User: A histidine sits on a strand of this target, a thioesterase from Hypocreales, in the middle of a largely hydrophobic site. How does a 64-residue minibinder fit around it?

Target: MYNRKEFTELMSPRGIGLILASIRTDYKFPMTFPDQVTVLHKLVTKPDSTSDKVLMEAVAYSHKHKRPAARFFEDIAVYDYRAAKKAPLKPFMVEEMQVMYELQDQRRHQTESKVQELLQSMEELEV

Starting binder: MLFASRVKLTPDGVKVVVDPPDPDLKVSVFTFRDPNGHTFLVFVYFRKDGRLIFISKIRLDPKQ

Modelled complex:
């Protein structure tokens, strides 16, 4: 459920906000204009009511260079600026991410098959 | 791999050119530039009914 006020607060550093608490990058080359980039995100772990961060993995594929440009491992945290510390994930975030994690896991084989089919088709068409 | 989108980098920002394959998923993408000049792509994934799923930021340039 989208809540404009809660979303605005997550994008603002005045109260509770999302911050990139840490990021590890396996970097191959910069992604610069002009380019088209396909980004694949996935949840690494299923959060629960005690979680104070979201762990994401992302791969960025550069269409100009026809290969992955970088892989990212992101710790995205909720931060309470008034208390100057990390805060637990909001209940609506935990609920939605748990549902999406389960769907992600259930669909993993289907997604892998569709990606392989696309890659084979692109090779045949000389992308 | 569940959340996939294709974006076009432009001089002024970013534009989504291929939406996620799942018809119930929507994405908004924009650029964010921090005070140090690093540029991020910010991905906002949500359902068709407007329900937020997650927000992610990825950095375009190497860490200095």
């Amino acid at each position: 459920m989208y809540n404009r006020k809660e979303f605005t607060e997550l994008m603002s550093p005045r109260g509770i906000g999302l911050i990139l608490a840490s990021i590890r990058t396996d970097y191959k080359f910069p992604m610069t204009f002009p380019d088209q980039v396909t980004v694949l995100h996935k949840l690494v772990t299923k959060p629960d009511s005690t979680s104070d961060k979201v762990l994401m993995e992302a791969v960025a594929y550069s269409h100009k260079h026809k290969r992955p440009a970088a892989r990212f491992f992101e710790d995205i945290a909720v931060y309470d600026y008034r208390a100057a510390k990390k805060a637990p994930l909001k209940p609506f975030m935990v609920e939605e991410m748990q549902v999406m994690y389960e769907l992600q896991d259930q669909r993993r084989h289907q997604t892998e098959s569709k990606v392989q089919e696309l890659l084979q088709s692109m090779e045949e068409l000389e992308v | 791999m569940l959340f996939a989108s294709r974006v076009k980098l432009t001089p002024d920002g970013v534009k989504v050119v291929v939406d996620p394959p799942d018809p119930d998923l929507k994405v908004s993408v924009f650029t964010f530039r921090d005070p140090n000049g690093h540029t991020f792509l910010v991905f906002v994934y949500f359902r068709k009914d407007g329900r937020l799923i997650f927000i992610s930021k990825i950095r375009l340039d190497p860490k200095q």

Model: The binder's first strand pairs with the target strand running from D35 to that histidine, H41. Its fifth strand lies across target M56, F72 and E74, while its loops reach target F33 at one end and the helix bearing E96 at the other. All structures and effects here are computed rather than measured, each effect coming from a comparison of predicted interfaces.

User: What does a variant with the binder mutations L9->K, F43->V and K57->R do?

Model: It is predicted to destabilize the complex greatly, and no reliable pose emerges. Binder L9 normally rests against target M31, T32, D35 and V37, and binder F43 covers target V39 and H41. A charge in the first patch and a smaller side chain in the second could both hurt. Binder K57 only grazes target E74.

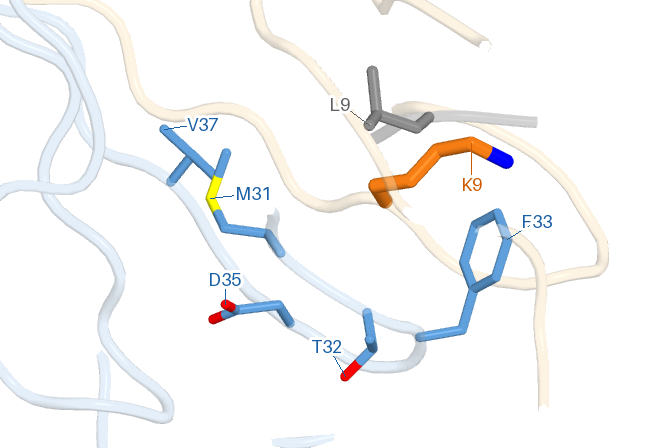
L9->K beside target M31, T32, F33, D35 and V37, with the old side chain gray, the new one orange and target residues blue. Here and below, any dashes link polar atoms that lie close in one sampled model; the discussion ignores those that don't recur across predictions.

User: What about M1->Q, R6->I and L9->V?

Model: This variant is far less likely to bind, by the model, which cannot place it with confidence. Isoleucine cannot make the side-chain hydrogen bond from binder R6 to target Q36, and valine has less reach than L9. Binder M1 has no lasting contact to lose.

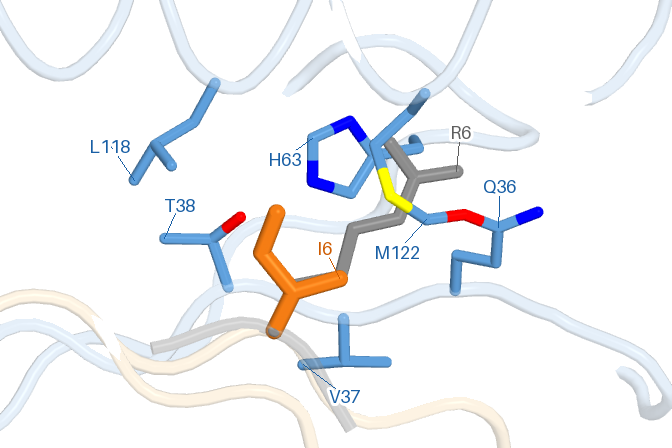
R6->I near target Q36, V37, T38 and H63.

User: And L2->I, L52->R and S56->I?

Model: A large destabilization is predicted, leaving the pose uncertain. Binder S56 hydrogen-bonds to target H41 and E74, so isoleucine may leave those polar groups without a partner. Arginine puts a charge where binder L52 meets target F7. Binder L2 only brushes target T111.

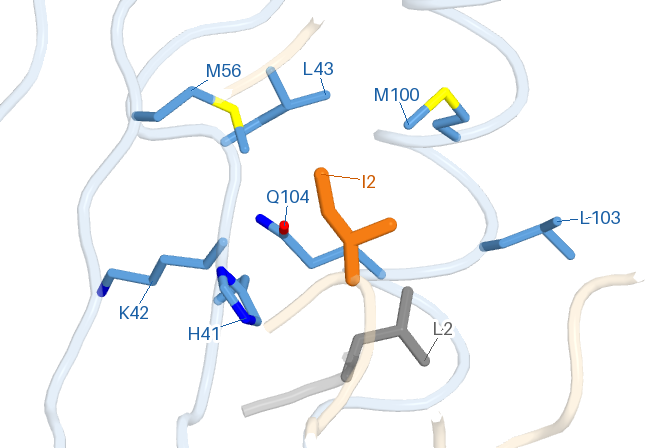
L2->I near target H41, K42, L43 and M100.

User: How do F30->L and R51->Q fare?

Model: By the model, binding becomes much less likely, with no dependable pose. Binder R51 forms a salt bridge with target E96 that neutral glutamine cannot keep. That loss is a plausible cause, since binder F30 makes no steady contact, but neither mutation is isolated.

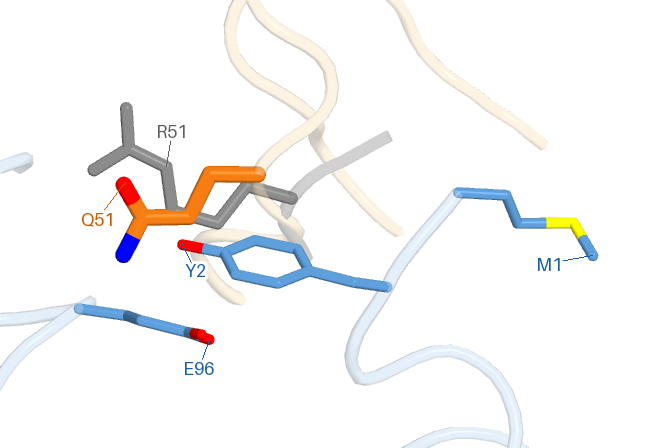
R51->Q near target M1, Y2 and E96.

User: What happens with V17->E and P62->M?

Model: The pair is predicted to stabilize the complex and becomes the running best. Binder P62 lies against target Y27 and P30, whereas the longer, flexible methionine reaches target M31, T32 and F33. Binder position 17 gives up a faint contact with target Q36.

The pose also shifts. Binder L2 gains a backbone hydrogen bond to target H41 and contacts with L43 and M100, while binder R6 lets go of target Q36 and H63. The gain may therefore reflect the whole new fit.

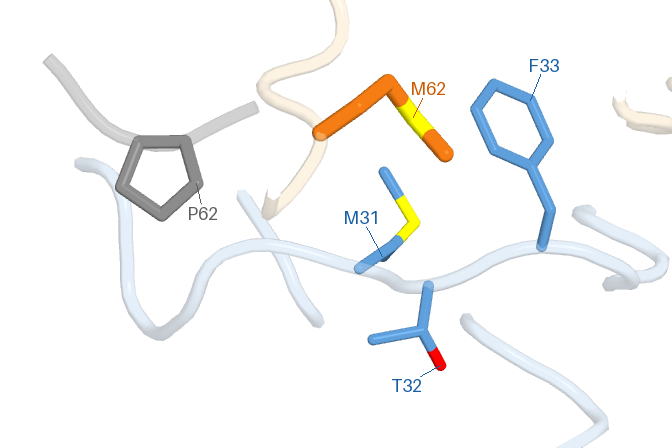
P62->M beside target M31, T32 and F33, with the old binder laid onto the new pose.

User: On that design, what do R6->L, L9->M, Y45->I and D61->P do?

Model: Predicted stability is essentially unchanged, so the running best stays. Methionine at binder position 9 keeps target F33 and D35 but loses V37. Proline at 61 keeps the backbone bond to target M31 and adds contact with M31 and A70. Binder positions 6 and 45 skim the target either way. Gains and losses may cancel.

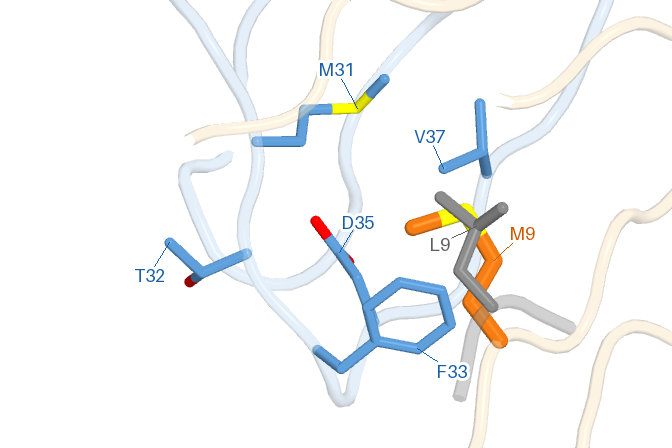
L9->M beside target M31, F33, D35 and V37.

User: How about A4->R, D24->N, V44->L and K57->A?

Model: This variant is more likely to bind, by the model, and takes over as the running best. Binder R4 lies along target T38 and L40, which alanine hardly reaches. Binder A57 meets target L20 and makes a backbone hydrogen bond to E74, suggesting that a small residue lets the strand settle closer. Binder L44 grazes target F7, and N24 stays clear. No single mutation can take the credit.

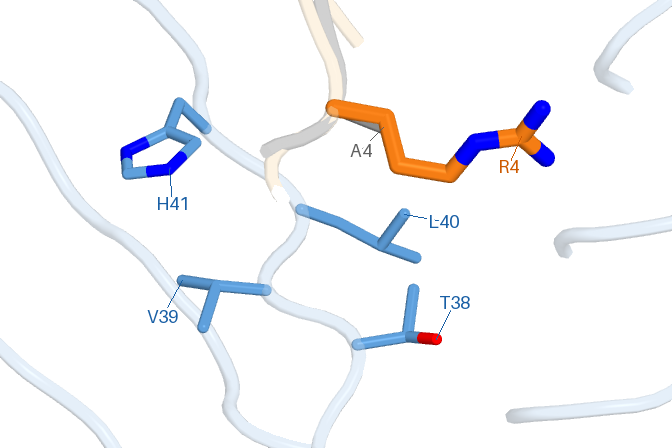
A4->R beside target T38, V39, L40 and H41.

User: What comes of R6->L, F30->L and V42->F?

Model: Binding is about as likely as before, by the model, and nothing is carried forward. Binder L30 keeps the phenylalanine's contacts with target Y2 and F7, binder position 42 trades target F7 for L20, and position 6 remains marginal. This hints that R51->Q was the earlier problem, though the background now differs.

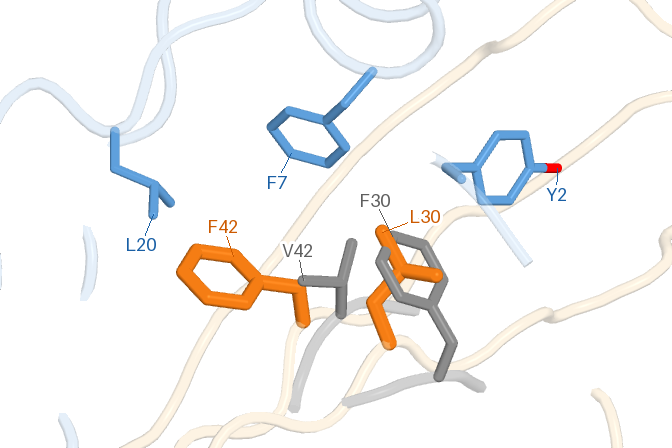
F30->L and V42->F near target Y2, F7 and L20.

User: And F3->M, L44->I, Y45->F and L60->N?

Model: Together they are predicted to destabilize the complex severely. Binder L60 sits against target M31 and F72, and polar asparagine loses both, making it a likely culprit. Binder position 45 also leaves target M100. Binder M3 preserves the backbone bond and contact with target H41, and position 44 stays peripheral.

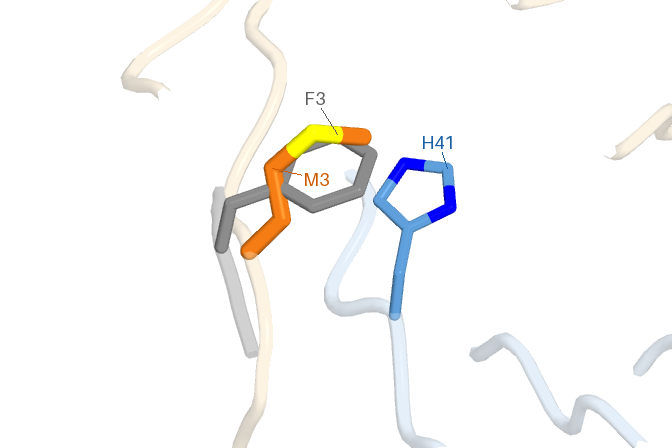
F3->M beside target H41.

User: What do L9->F, T10->A, P11->F and K63->A do?

Model: They make binding far less likely, by the model, and no trustworthy pose remains. Binder L9 and P11 flank the target loop from M31 to F33, which bulky rings might crowd. Alanine also removes the lysine side chain that binder K63 lays against target P30. Binder T10 has only slight contact with target F33.

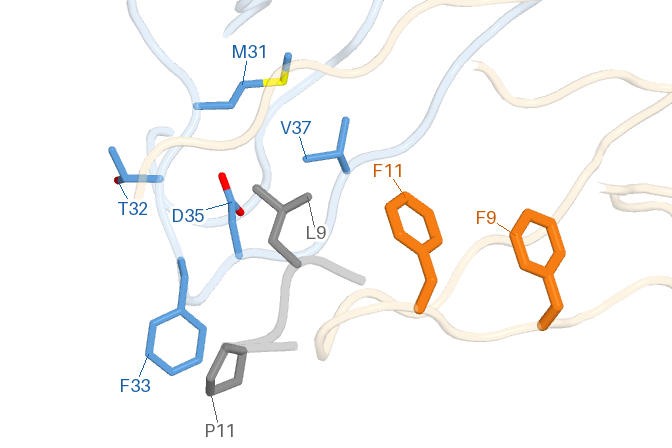
L9->F and P11->F near target M31, T32, F33 and V37, with the variant laid onto the earlier design's pose.

User: What about Y45->F, I53->L and D61->P?

Model: The prediction is a more stable complex, making this the running best. Binder I53 contacts target E96, while leucine, branching farther from the backbone, spreads across F92, M93, E96 and M100. Binder P61 nestles among target Y27, P30, M31 and A70, exchanging a backbone bond to Y27 for one to M31. Binder F45 loses target M100.

Y45->F and D61->P each appear in earlier variants that bring no gain, so I53->L may matter most, although it is never tested alone.

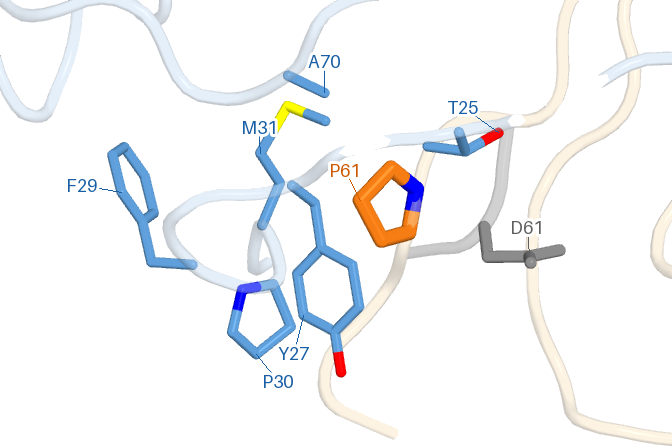
D61->P among target Y27, P30, M31 and A70.

User: How do R47->H and R51->W fare?

Model: The variant is less likely to bind, by the model. Binder R47 lies against target F92 and forms a salt bridge with E96, but the shorter, mostly neutral histidine only grazes E96. Tryptophan at binder position 51 leaves target F92 for P13. Both changes loosen contact with the same helix, which may explain the decline.

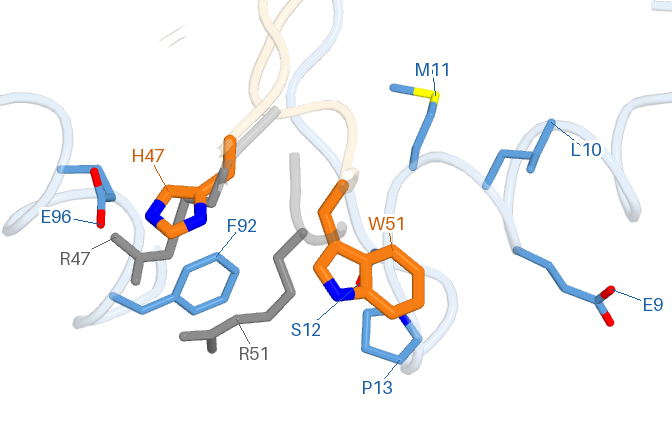
R47->H and R51->W near target P13, F92 and E96.

User: And R4->S, F54->W and R59->H?

Model: These are predicted to destabilize the complex. Serine at binder position 4 seems too short to cover target T38 and L40 as arginine does. Binder F54 touches target M97 and M100, but the larger tryptophan keeps only M97. Binder position 59 makes faint contacts either way.

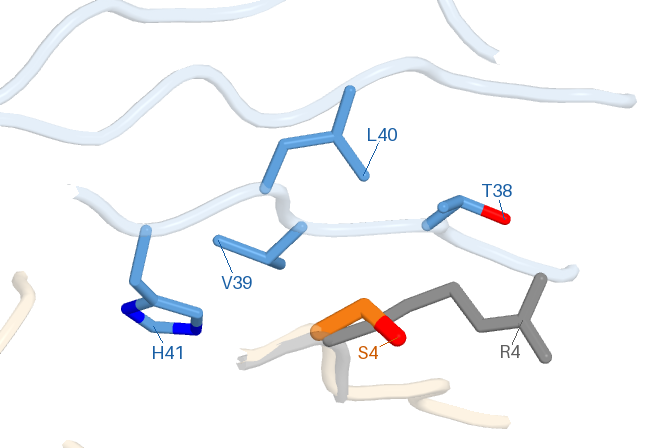
R4->S beside target T38, V39, L40 and H41.

User: What happens with L2->T, F30->T, I55->L and K63->F?

Model: The modelled chance of binding falls sharply. Binder T2 loses the leucine's contacts with target K42, M56 and M100, along with backbone bonds to H41 and Q104. Binder F63 moves to target F33, giving up P30, T32 and the backbone bond to M31. Both ends of the binder thus appear to loosen, despite binder L55 adding target M11 and L20, and binder T30 reaching target L10.

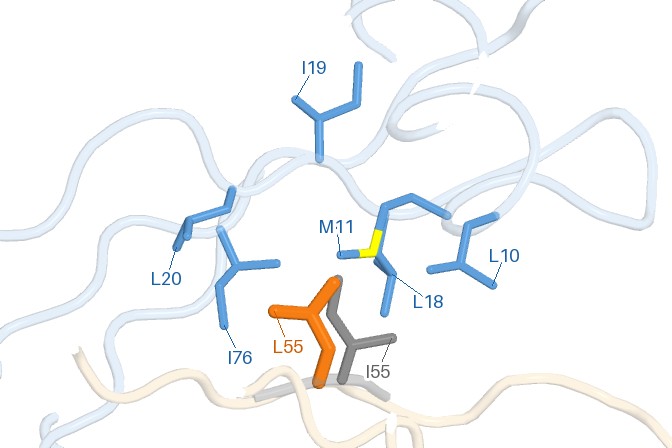
I55->L among target M11, L18, L20 and I76.

User: What do R51->M, A57->R and R59->E do?

Model: Destabilization is predicted. Binder R57 keeps the backbone bond to target E74 and gains a hydrogen bond to the backbone of A21, but loses the alanine's contact with L20. Binder E59 adds a hydrogen bond to target Y27, and binder M51 retains target F92. The new polar bonds may not repay the lost packing, though the contacts do not settle this.

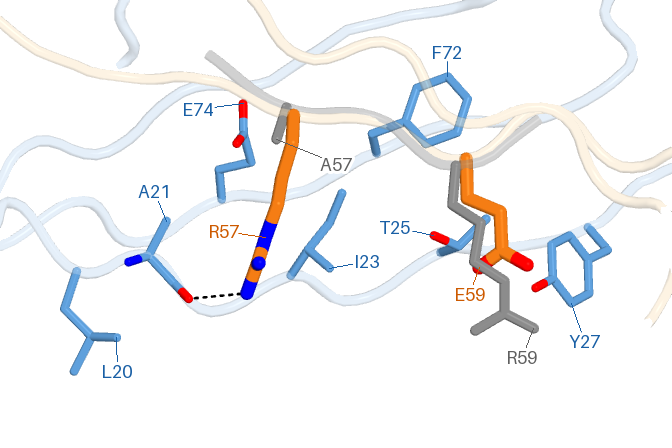
A57->R and R59->E near target L20, A21, Y27 and E74.

User: How about L52->K, F54->P, A57->L and K63->E?

Model: This variant is much less likely to bind, by the model. Binder K52 gives up target L18 and brings a positive charge near target R14. Proline at binder position 54 touches target I19, M93 and M97, but loses M100 and may distort the strand. Binder L57 swaps target L20 for I23, while binder E63 keeps the lysine's contacts.

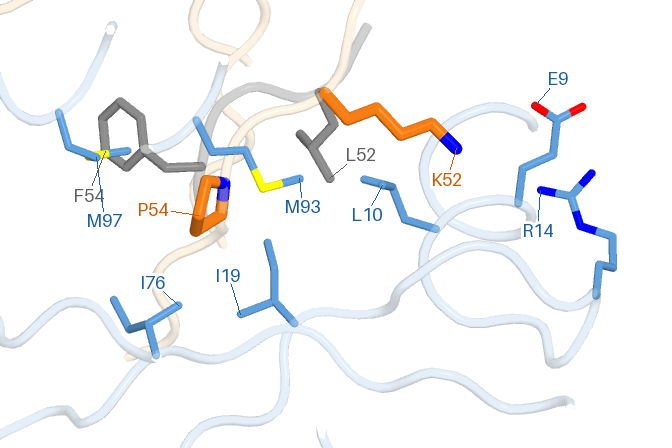
F54->P and L52->K near target R14, I19, M93 and M97.

User: And M1->F, L9->V, R47->Y and L52->M?

Model: They are predicted to destabilize the complex strongly. Binder Y47 still touches target F92 and E96, but a hydrogen bond replaces the salt bridge. Binder V9 keeps target F33 and D35 yet loses V37. Binder F1 retains target L40, and binder M52 adds target M11 to L18. The changes at 9 and 47 are plausible causes, but hardly explain so large a drop.

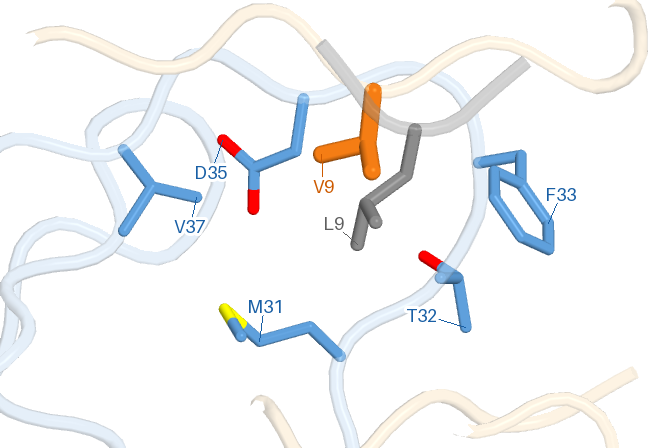
L9->V beside target M31, F33, D35 and V37.

User: Which design comes out best overall?

Model: The one carrying A4->R, V17->E, D24->N, V44->L, Y45->F, I53->L, K57->A, D61->P and P62->M. Its modelled interface is confident, and it is predicted to be far more likely to bind than the start.

Final binder: MLFRSRVKLTPDGVKVEVDPPDPNLKVSVFTFRDPNGHTFLVFLFFRKDGRLLFISAIRLPMKQ

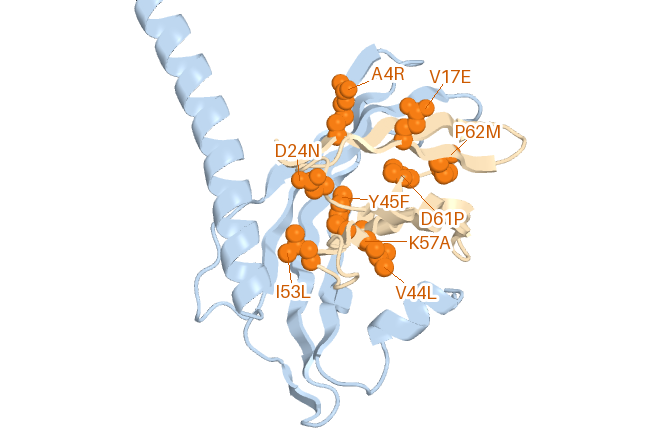
The whole final complex, with the target pale blue, the binder pale orange and side chains that differ from the start as orange spheres.

User: What does this target want from a binder?

Model: The predictions favor a strand whose backbone pairs with target D35 through H41, with leucines at binder positions 2 and 9 and a long side chain at 4. They also favor hydrophobic coverage: binder L52 and I55 against target L18, L53 and F54 against the helix from F92 to M100, and I58 and L60 against F72. Binder P61 and M62 suit the target loop around M31.

The favored polar links are few: binder S56 and the backbone of a small A57 bond to target E74, and binder R47 pairs with target E96.

Since mutations always come in groups, the warnings are inferences. The predictions argue against polar or charged residues at binder positions 2, 52 and 60, valine or a ring at 9, proline at 54, bulk at 56 and 57, and removing the positive charge that faces target E96.